Redesigning a nanobody against a putative Mu-like phage protein

The nanobody in this study covers a patch of helices, strands and loops on a putative Mu-like phage protein from bacteria, a surface that mixes charged, polar and hydrophobic side chains. All structures here are computer models, so every effect on binding is predicted rather than measured.

The target, possibly one domain of a larger protein, is: MQNKIIEEKDNKYTVIKLSDDKEIKIRHPKGRDLRFAMSGAKTDEAALTFRLASNLTCLSEAELDELEAKDCANILKEVSSFLA

The starting nanobody is: QVQLVETGGGLVQPGGSLRLSCTASGFTFSDFNMRWVRQAPGKGLEWLSGINYDGDMTTYADSVKGRFTISRDNAKNTLYLQMNSLQPDDTAVYFCAAWGGYPGGEYTPGPDQEYWGQGTQVTVSS

The predicted pose of the binder on its target:
Amino acid sequence: MQNKIIEEKDNKYTVIKLSDDKEIKIRHPKGRDLRFAMSGAKTDEAALTFRLASNLTCLSEAELDELEAKDCANILKEVSSFLA
Amino acid sequence: QVQLVETGGGLVQPGGSLRLSCTASGFTFSDFNMRWVRQAPGKGLEWLSGINYDGDMTTYADSVKGRFTISRDNAKNTLYLQMNSLQPDDTAVYFCAAWGGYPGGEYTPGPDQEYWGQGTQVTVSS
């Protein structure tokens, strides 16, 4: 497994390496993150996953939009895996 | 009424330091992620730094990492940006913004909703 999991305080994080070798932390979601994602006007799976990714990475959707596509896709893949 | 007010801007010499404050009212500050963004003259918005609702997760743009430090004091409803080693190309209007976070507070439904301050000018010149 290329990604590592760390625990800080009451939260778990998955750490992934982006294409430029920088690391990003993705907080493992709790129910409150799901409720946030579900509160938007659009309820399709892609919209929910993007809202979750934004909240879990502490990057706005505008900042996620500016990532390399493969980096953004890796983040969304990890976020989706938390819901499986 | 939601309000974010930035203060602490001003004129500083190259190599100097400033601390910006962003005071929030009209919503439950501790429910929101916060960020700092700047706009230099004639340029688009540049994201600088973010901090989650309880302050245990921070992010930085490469252009400011190591020089700027984001923090928040939820008891005072205030977000901070400590800026060190300032250079002329840091000259900009600096905005704080609230986004995301914990649903069910006074946050307007819909994660597309962001609240912004009116900005504070930082000028770095000799």
């Amino acid at each position: 497994m290329q990604n590592k999991i760390i625990e800080e305080k009451d939260n778990k994080y998955t750490v992934i390496k982006l294409s430029d070798d920088k690391e990003i932390k993705i907080r493992h979601p709790k129910g409150r993150d799901l409720r946030f994602a579900m509160s938007g006007a659009k309820t399709d799976e892609a919209a929910l996953t993007f809202r979750l990714a934004s909240n879990l990475t502490c990057l706005s959707e505008a900042e996620l939009d500016e990532l390399e596509a493969k980096d953004c896709a890796n983040i969304l893949k990890e976020v989706s895996s938390f819901l499986a | 009424q939601v309000q974010l007010v930035e203060t602490g801007g001003g004129l500083v010499q190259p190599g100097g330091s400033l601390r910006l404050s962003c005071t929030a009212s009209g919503f439950t500050f501790s429910d929101f992620n916060m960020r700092w963004v700047r706009q230099a003259p004639g340029k688009g918005l540049e994201w600088l730094s973010g901090i989650n609702y309880d302050g245990d997760m921070t992010t930085y743009a490469d252009s400011v990492k190591g020089r700027f430090t984001i923090s928040r004091d939820n008891a005072k409803n205030t977000l901070y940006l400590q800026m060190n080693s300032l250079q002329p190309d840091d000259t900009a209007v600096y905005f704080c913004a609230a986004w995301g976070g914990y649903p069910g507070g006074e946050y307007t439904p819909g994660p597309d909703q962001e609240y912004w301050g009116q900005g504070t000018q930082v000028t770095v010149s000799s």

Residues are numbered sequentially along each chain, without an antibody numbering scheme. At the start, the binder's CDR1 meets target Asn55, Ser60 and Glu63, its CDR2 lies around target Cys58, and its CDR3 reaches the helix carrying target Arg32 and Phe36. Each variant is compared with the parent, the best design so far.

Binder Tyr102 in CDR3 rests against target Arg32, so what does Y102E do? The variant comes out behind in the prediction, and its position on the target is uncertain. Glutamate could in principle pair with arginine, but that possibility apparently does not make up for losing a broad aromatic surface.

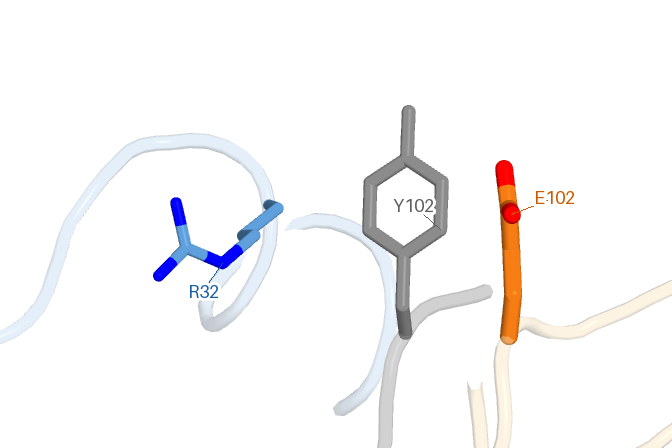
Y102E is overlaid on the parent's pose near target Arg32, with the old side chain gray, the new one orange and the target blue. The close-ups each come from a single predicted structure, whose polar contacts are dashed; some don't hold up in repeat predictions, and the text doesn't count them.

What follows from Q113E, where the binder's CDR3 glutamine has no lasting contact with the target? The prediction is essentially unchanged, and the parent stays. Glu113 finds no steady partner either, which probably explains the indifference. Elsewhere, binder Asp56 trades its hydrogen bond to target Asn11 for a backbone hydrogen bond to Lys25, and sits near the like charge of Glu8.

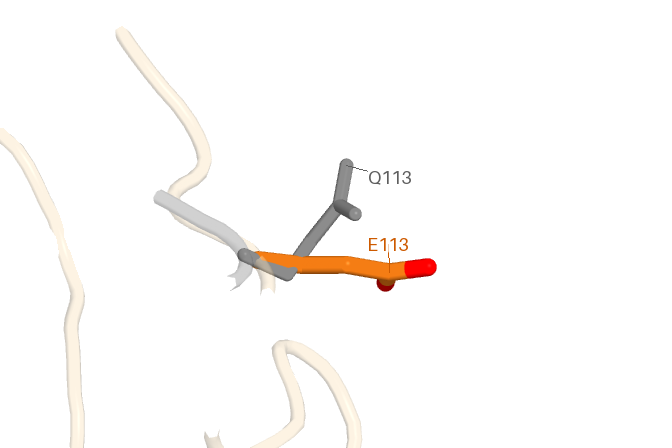
Q113E is shown with no target residue close enough to draw.

Binder Tyr53 in CDR2 hydrogen-bonds to target Arg32. Can the hydroxyl supplied by Y53T serve instead? The substitution is computed to be strongly unfavorable, and no reliable complex emerges. Threonine is much shorter than tyrosine, so the loss may lie in the ring's reach and bulk as much as in the hydrogen bond.

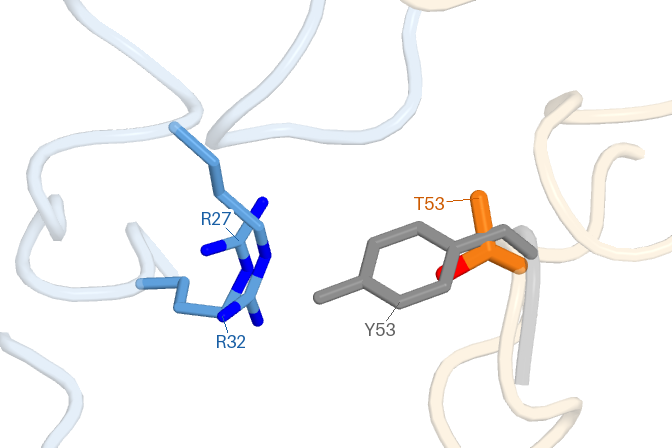
Y53T is overlaid on the parent's pose beside target Arg27 and Arg32.

How does N52Y fare, given that binder Asn52 in CDR2 only grazes target Cys58? It falls behind in the prediction, with no well-defined binding arrangement. A light contact need not mean there is space to fill, and the ring may crowd the interface.

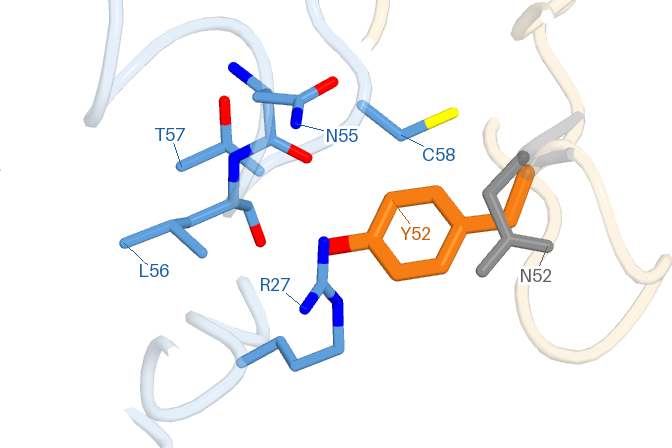
N52Y is overlaid on the parent's pose among target Arg27, Asn55, Leu56, Thr57 and Cys58.

Binder Thr59 in CDR2 lies against target Cys58 and hydrogen-bonds to its backbone. What happens with T59S? The change is computed to be unfavorable, and the binder cannot be placed with confidence. Serine keeps the hydroxyl but lacks the methyl group, which plausibly adds packing and holds that hydroxyl in position.

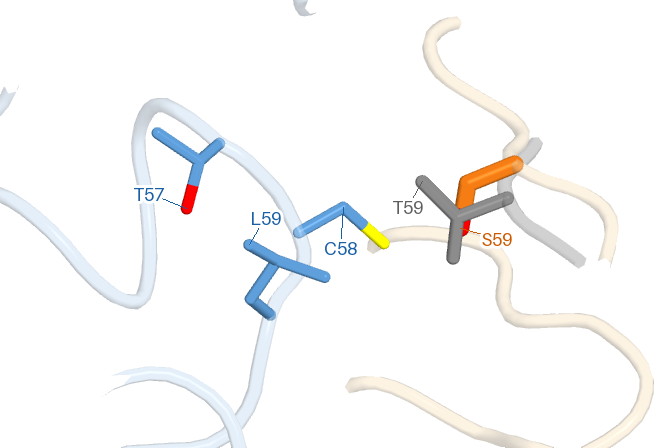
T59S appears with target Thr57, Cys58 and Leu59.

What is the effect of M57E, where the binder's CDR2 methionine nestles against target Lys25, Leu56, Thr57 and Cys58? This variant comes out far behind in the prediction and yields no dependable model of the complex. Despite the nearby lysine, the site seems to prefer a nonpolar chain, since partly burying a carboxylate strips away its water.

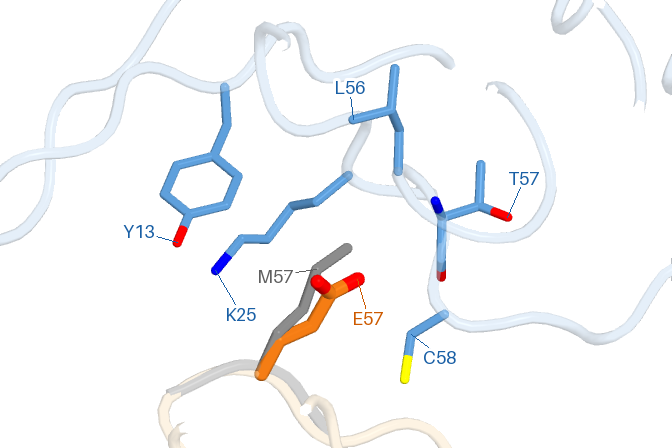
M57E is overlaid on the parent's pose with target Tyr13, Lys25, Leu56, Thr57 and Cys58.

Binder Arg35 in CDR1 hydrogen-bonds to target Ser60 and forms a salt bridge with Glu63. Does R35K make a difference? It is computed to be strongly favorable, and this variant becomes the parent. Lys35 keeps both interactions and also packs against Ser60 and Glu63. Its slimmer tip probably fits more closely than arginine's broad guanidinium group while delivering the same charge.

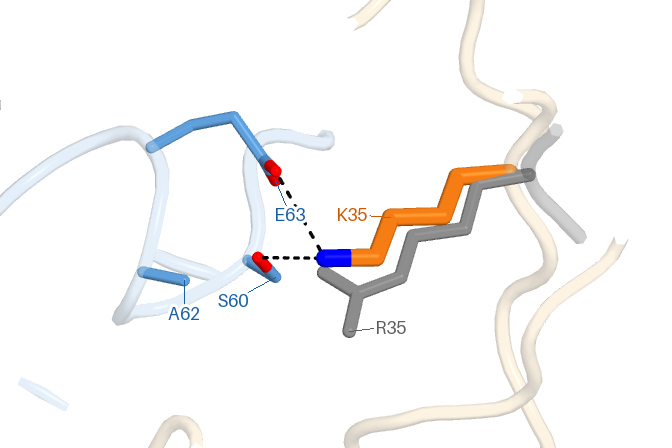
R35K is shown beside target Ser60, Ala62 and Glu63.

With Lys35 in place, what comes of I51M, at a CDR2 isoleucine that just brushes target Cys58? The prediction puts it behind the parent. Met51 makes equally slight contact, while its neighbors rearrange. Binder Asn52 gains packing on target Cys58, and binder Asp56 bonds to target Tyr13. However, binder Tyr53 loses its bond to target Arg32, binder Met57 leaves target Leu56, and binder Thr59 loses its bond to the Cys58 backbone. Isoleucine may therefore act by supporting the shape of CDR2.

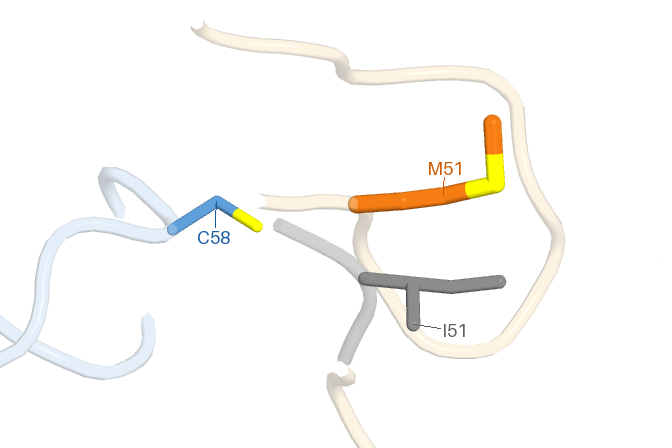
I51M is drawn with target Cys58.

Binder Lys35 presses against target Ser60 and Glu63, with a hydrogen bond to the former and a salt bridge to the latter. What does K35N bring? The variant lands far behind in the prediction, without a trustworthy placement. Asparagine is neutral and short, so it cannot form the salt bridge and probably struggles to reach Ser60.

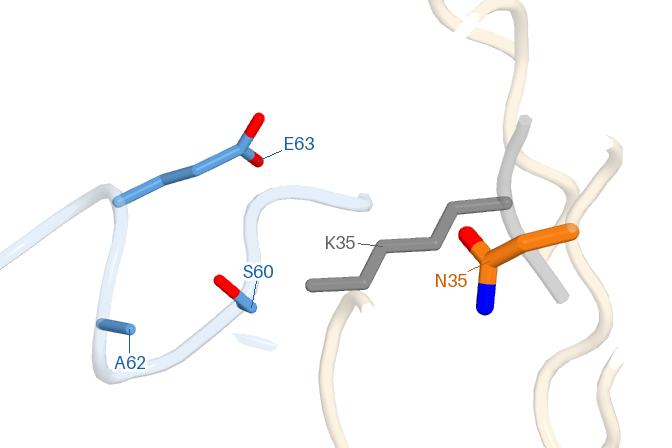
K35N appears near target Ser60, Ala62 and Glu63.

In the current parent, binder Tyr102 leans on target Phe36. How does removing its hydroxyl through Y102F play out? The two designs are about level in the prediction, and tyrosine is retained. Phe102 lies against target Arg32 instead. Together with the glutamate result, this suggests that the ring matters more than the hydroxyl.

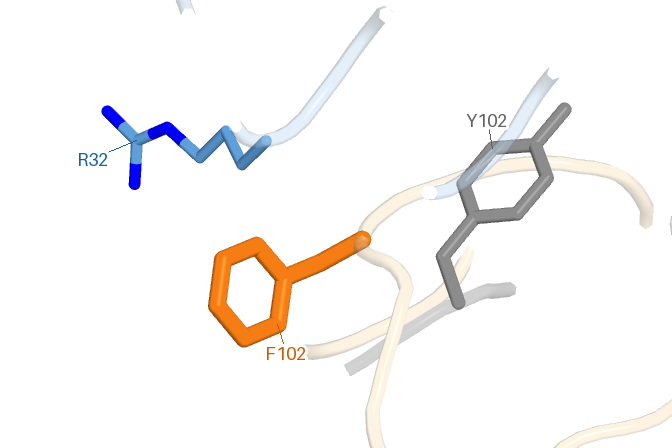
Y102F is shown near target Arg32, with the parent overlaid on the variant's pose.

What about M57L, now that binder Met57 touches target Tyr13 as well as Lys25, Leu56, Thr57 and Cys58? This substitution is computed to be unfavorable. Leu57 keeps Lys25, Thr57 and Cys58 but misses Tyr13 and Leu56. Binder Asp56 gains a hydrogen bond to target Tyr13, while binder Tyr53 loses its bond to target Arg32. Hydrophobicity alone seems insufficient, as branched leucine covers less of this site than the longer, flexible methionine.

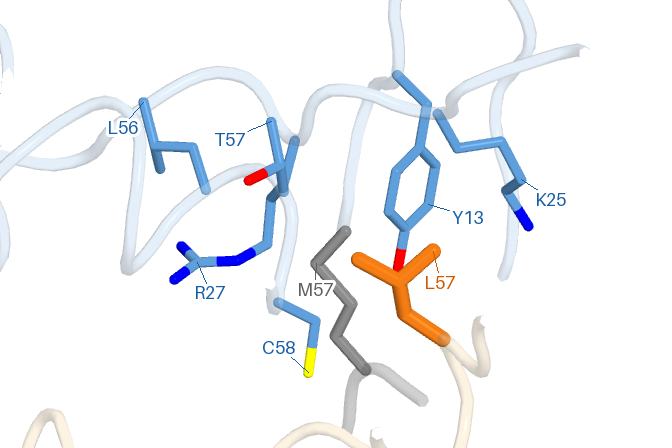
M57L sits among target Tyr13, Lys25, Arg27, Leu56, Thr57 and Cys58.

Binder Asn52 now makes glancing contact with target Arg27 and Cys58. Where does N52R leave the design? It comes out far behind in the prediction, and the modeled complex is unreliable. Like tyrosine, arginine may be too bulky here, and it would also bring a positive charge close to target Arg27.

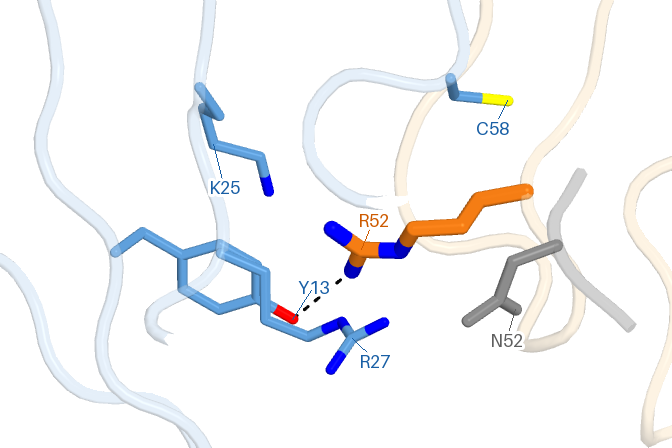
N52R is shown with target Tyr13, Lys25, Arg27 and Cys58.

Does G110D matter, when binder Gly110 in CDR3 has no persistent contact with the target? The variant comes out ahead in the prediction and becomes the parent. Asp110 has no steady target partner either. Elsewhere, binder Thr59 gains packing on target Leu59 and binder Tyr102 on target Asp33, while binder Tyr53 loses its bond to target Arg32 and binder Met57 leaves target Leu56. These exchanges do not clearly explain the gain, though replacing a flexible glycine may steady the loop.

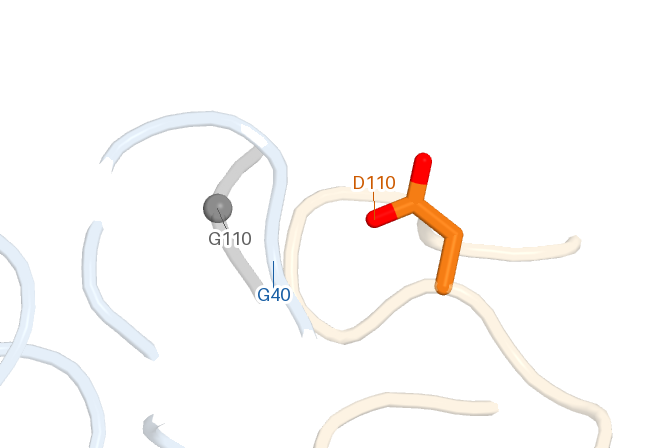
G110D is shown near target Gly40, with the earlier binder overlaid on the variant's pose.

In the parent carrying Lys35 and Asp110, binder Ile51 still only skims target Cys58. What results from I51F? The change is computed to be unfavorable, and the ring makes no more contact than isoleucine. Binder Asn52 gains hydrogen bonds to target Arg27 and the Asn55 backbone, plus packing on Cys58. Yet binder Thr59 loses both its bond and its packing at Cys58, and binder Lys35 no longer packs against target Ser60. Both replacements of Ile51 cost Thr59 its hydrogen bond, which points to an indirect, structural role for isoleucine.

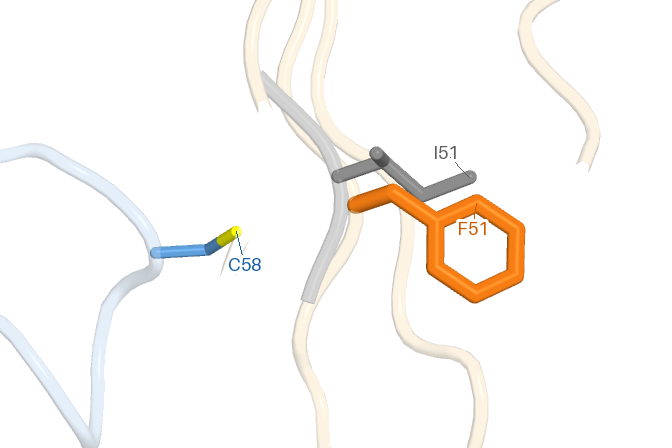
I51F appears beside target Cys58.

Binder Pro111 in CDR3 fits against target Phe36, Ser39, Gly40 and Arg51. How does P111I compare? It ends up behind in the prediction. Ile111 keeps the other partners but loses Arg51, and binder Thr59 stops packing against target Cys58 and Leu59. New contacts from binder Tyr53, Met57 and Glu114 to target Arg32, Leu56 and Ser60, respectively, apparently do not compensate. Proline's rigid ring probably sets a loop shape that suits this surface.

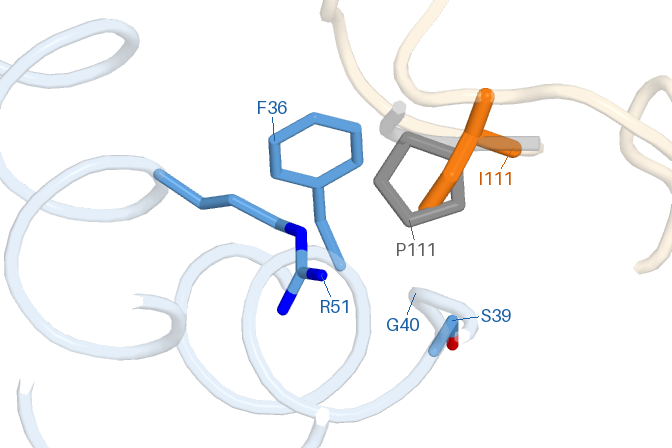
P111I is drawn with target Phe36, Ser39, Gly40 and Arg51.

What does M57V do, with binder Met57 spanning target Tyr13, Lys25, Thr57 and Cys58? It is computed to be strongly unfavorable. Val57 touches only Tyr13, and although binder Asn52 gains packing on target Cys58, binder Lys35 loses its packing on target Ser60. Valine is likely too short to span the site, in keeping with the milder penalty for leucine.

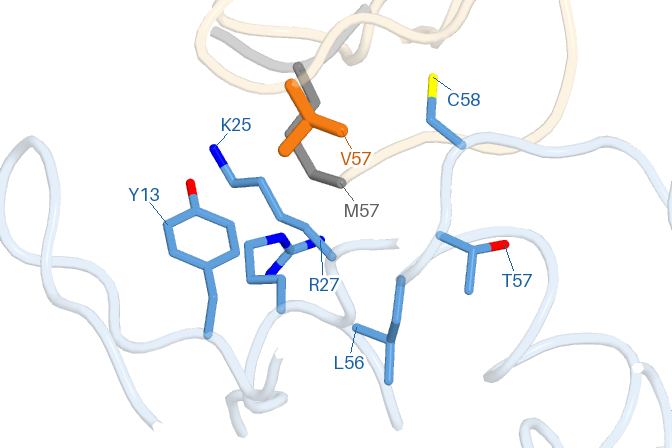
M57V is shown among target Tyr13, Lys25, Arg27, Leu56, Thr57 and Cys58.

The best design overall carries R35K/G110D. It comes out far ahead of the starting nanobody in the prediction, and its interface is modeled with confidence.

Its sequence is: QVQLVETGGGLVQPGGSLRLSCTASGFTFSDFNMKWVRQAPGKGLEWLSGINYDGDMTTYADSVKGRFTISRDNAKNTLYLQMNSLQPDDTAVYFCAAWGGYPGGEYTPDPDQEYWGQGTQVTVSS

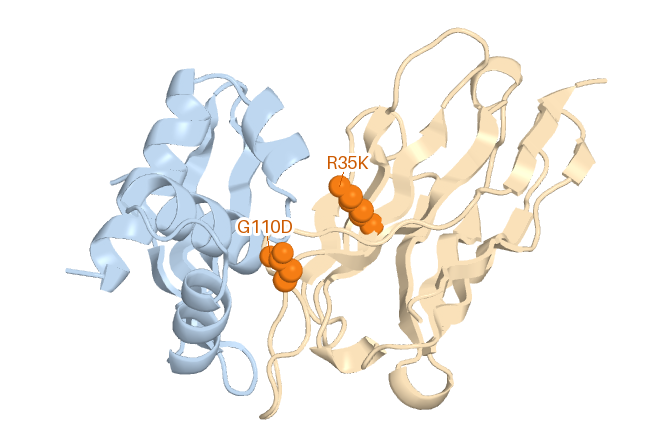
The whole final complex shows the target in pale blue and the binder in pale orange, with the R35K/G110D side chains as orange spheres.

Against this target, the predictions favor a binder that grips the stretch from target Asn55 to Glu63. Binder position 35 does best with a long, slim, positive lysine facing target Ser60 and Glu63. Position 57 calls for methionine's flexible nonpolar reach, and position 59 for threonine, which both packs on target Cys58 and bonds to its backbone. On the helical side, the predictions favor tyrosine at binder position 53, an aromatic ring at 102 near target Arg32, proline at 111 against target Phe36 and Arg51, and aspartate over glycine at 110.

Other contacts in the final model are untested by substitution. Binder Trp47 and Trp99 flank target Leu59, binder Asn33 and Gly101 hydrogen-bond to target Asn55, and binder Asp62 and Asp112 form salt bridges with target Lys22 and Arg51, respectively.

The predictions discourage shortening the binder's side chains at 53, 57 and 59, putting a short neutral residue at 35, and placing glutamate at 57 or 102 merely because a positive target residue is near. They also favor leaving Ile51 and Asn52 alone, since light contact with the target does not make these positions free to change.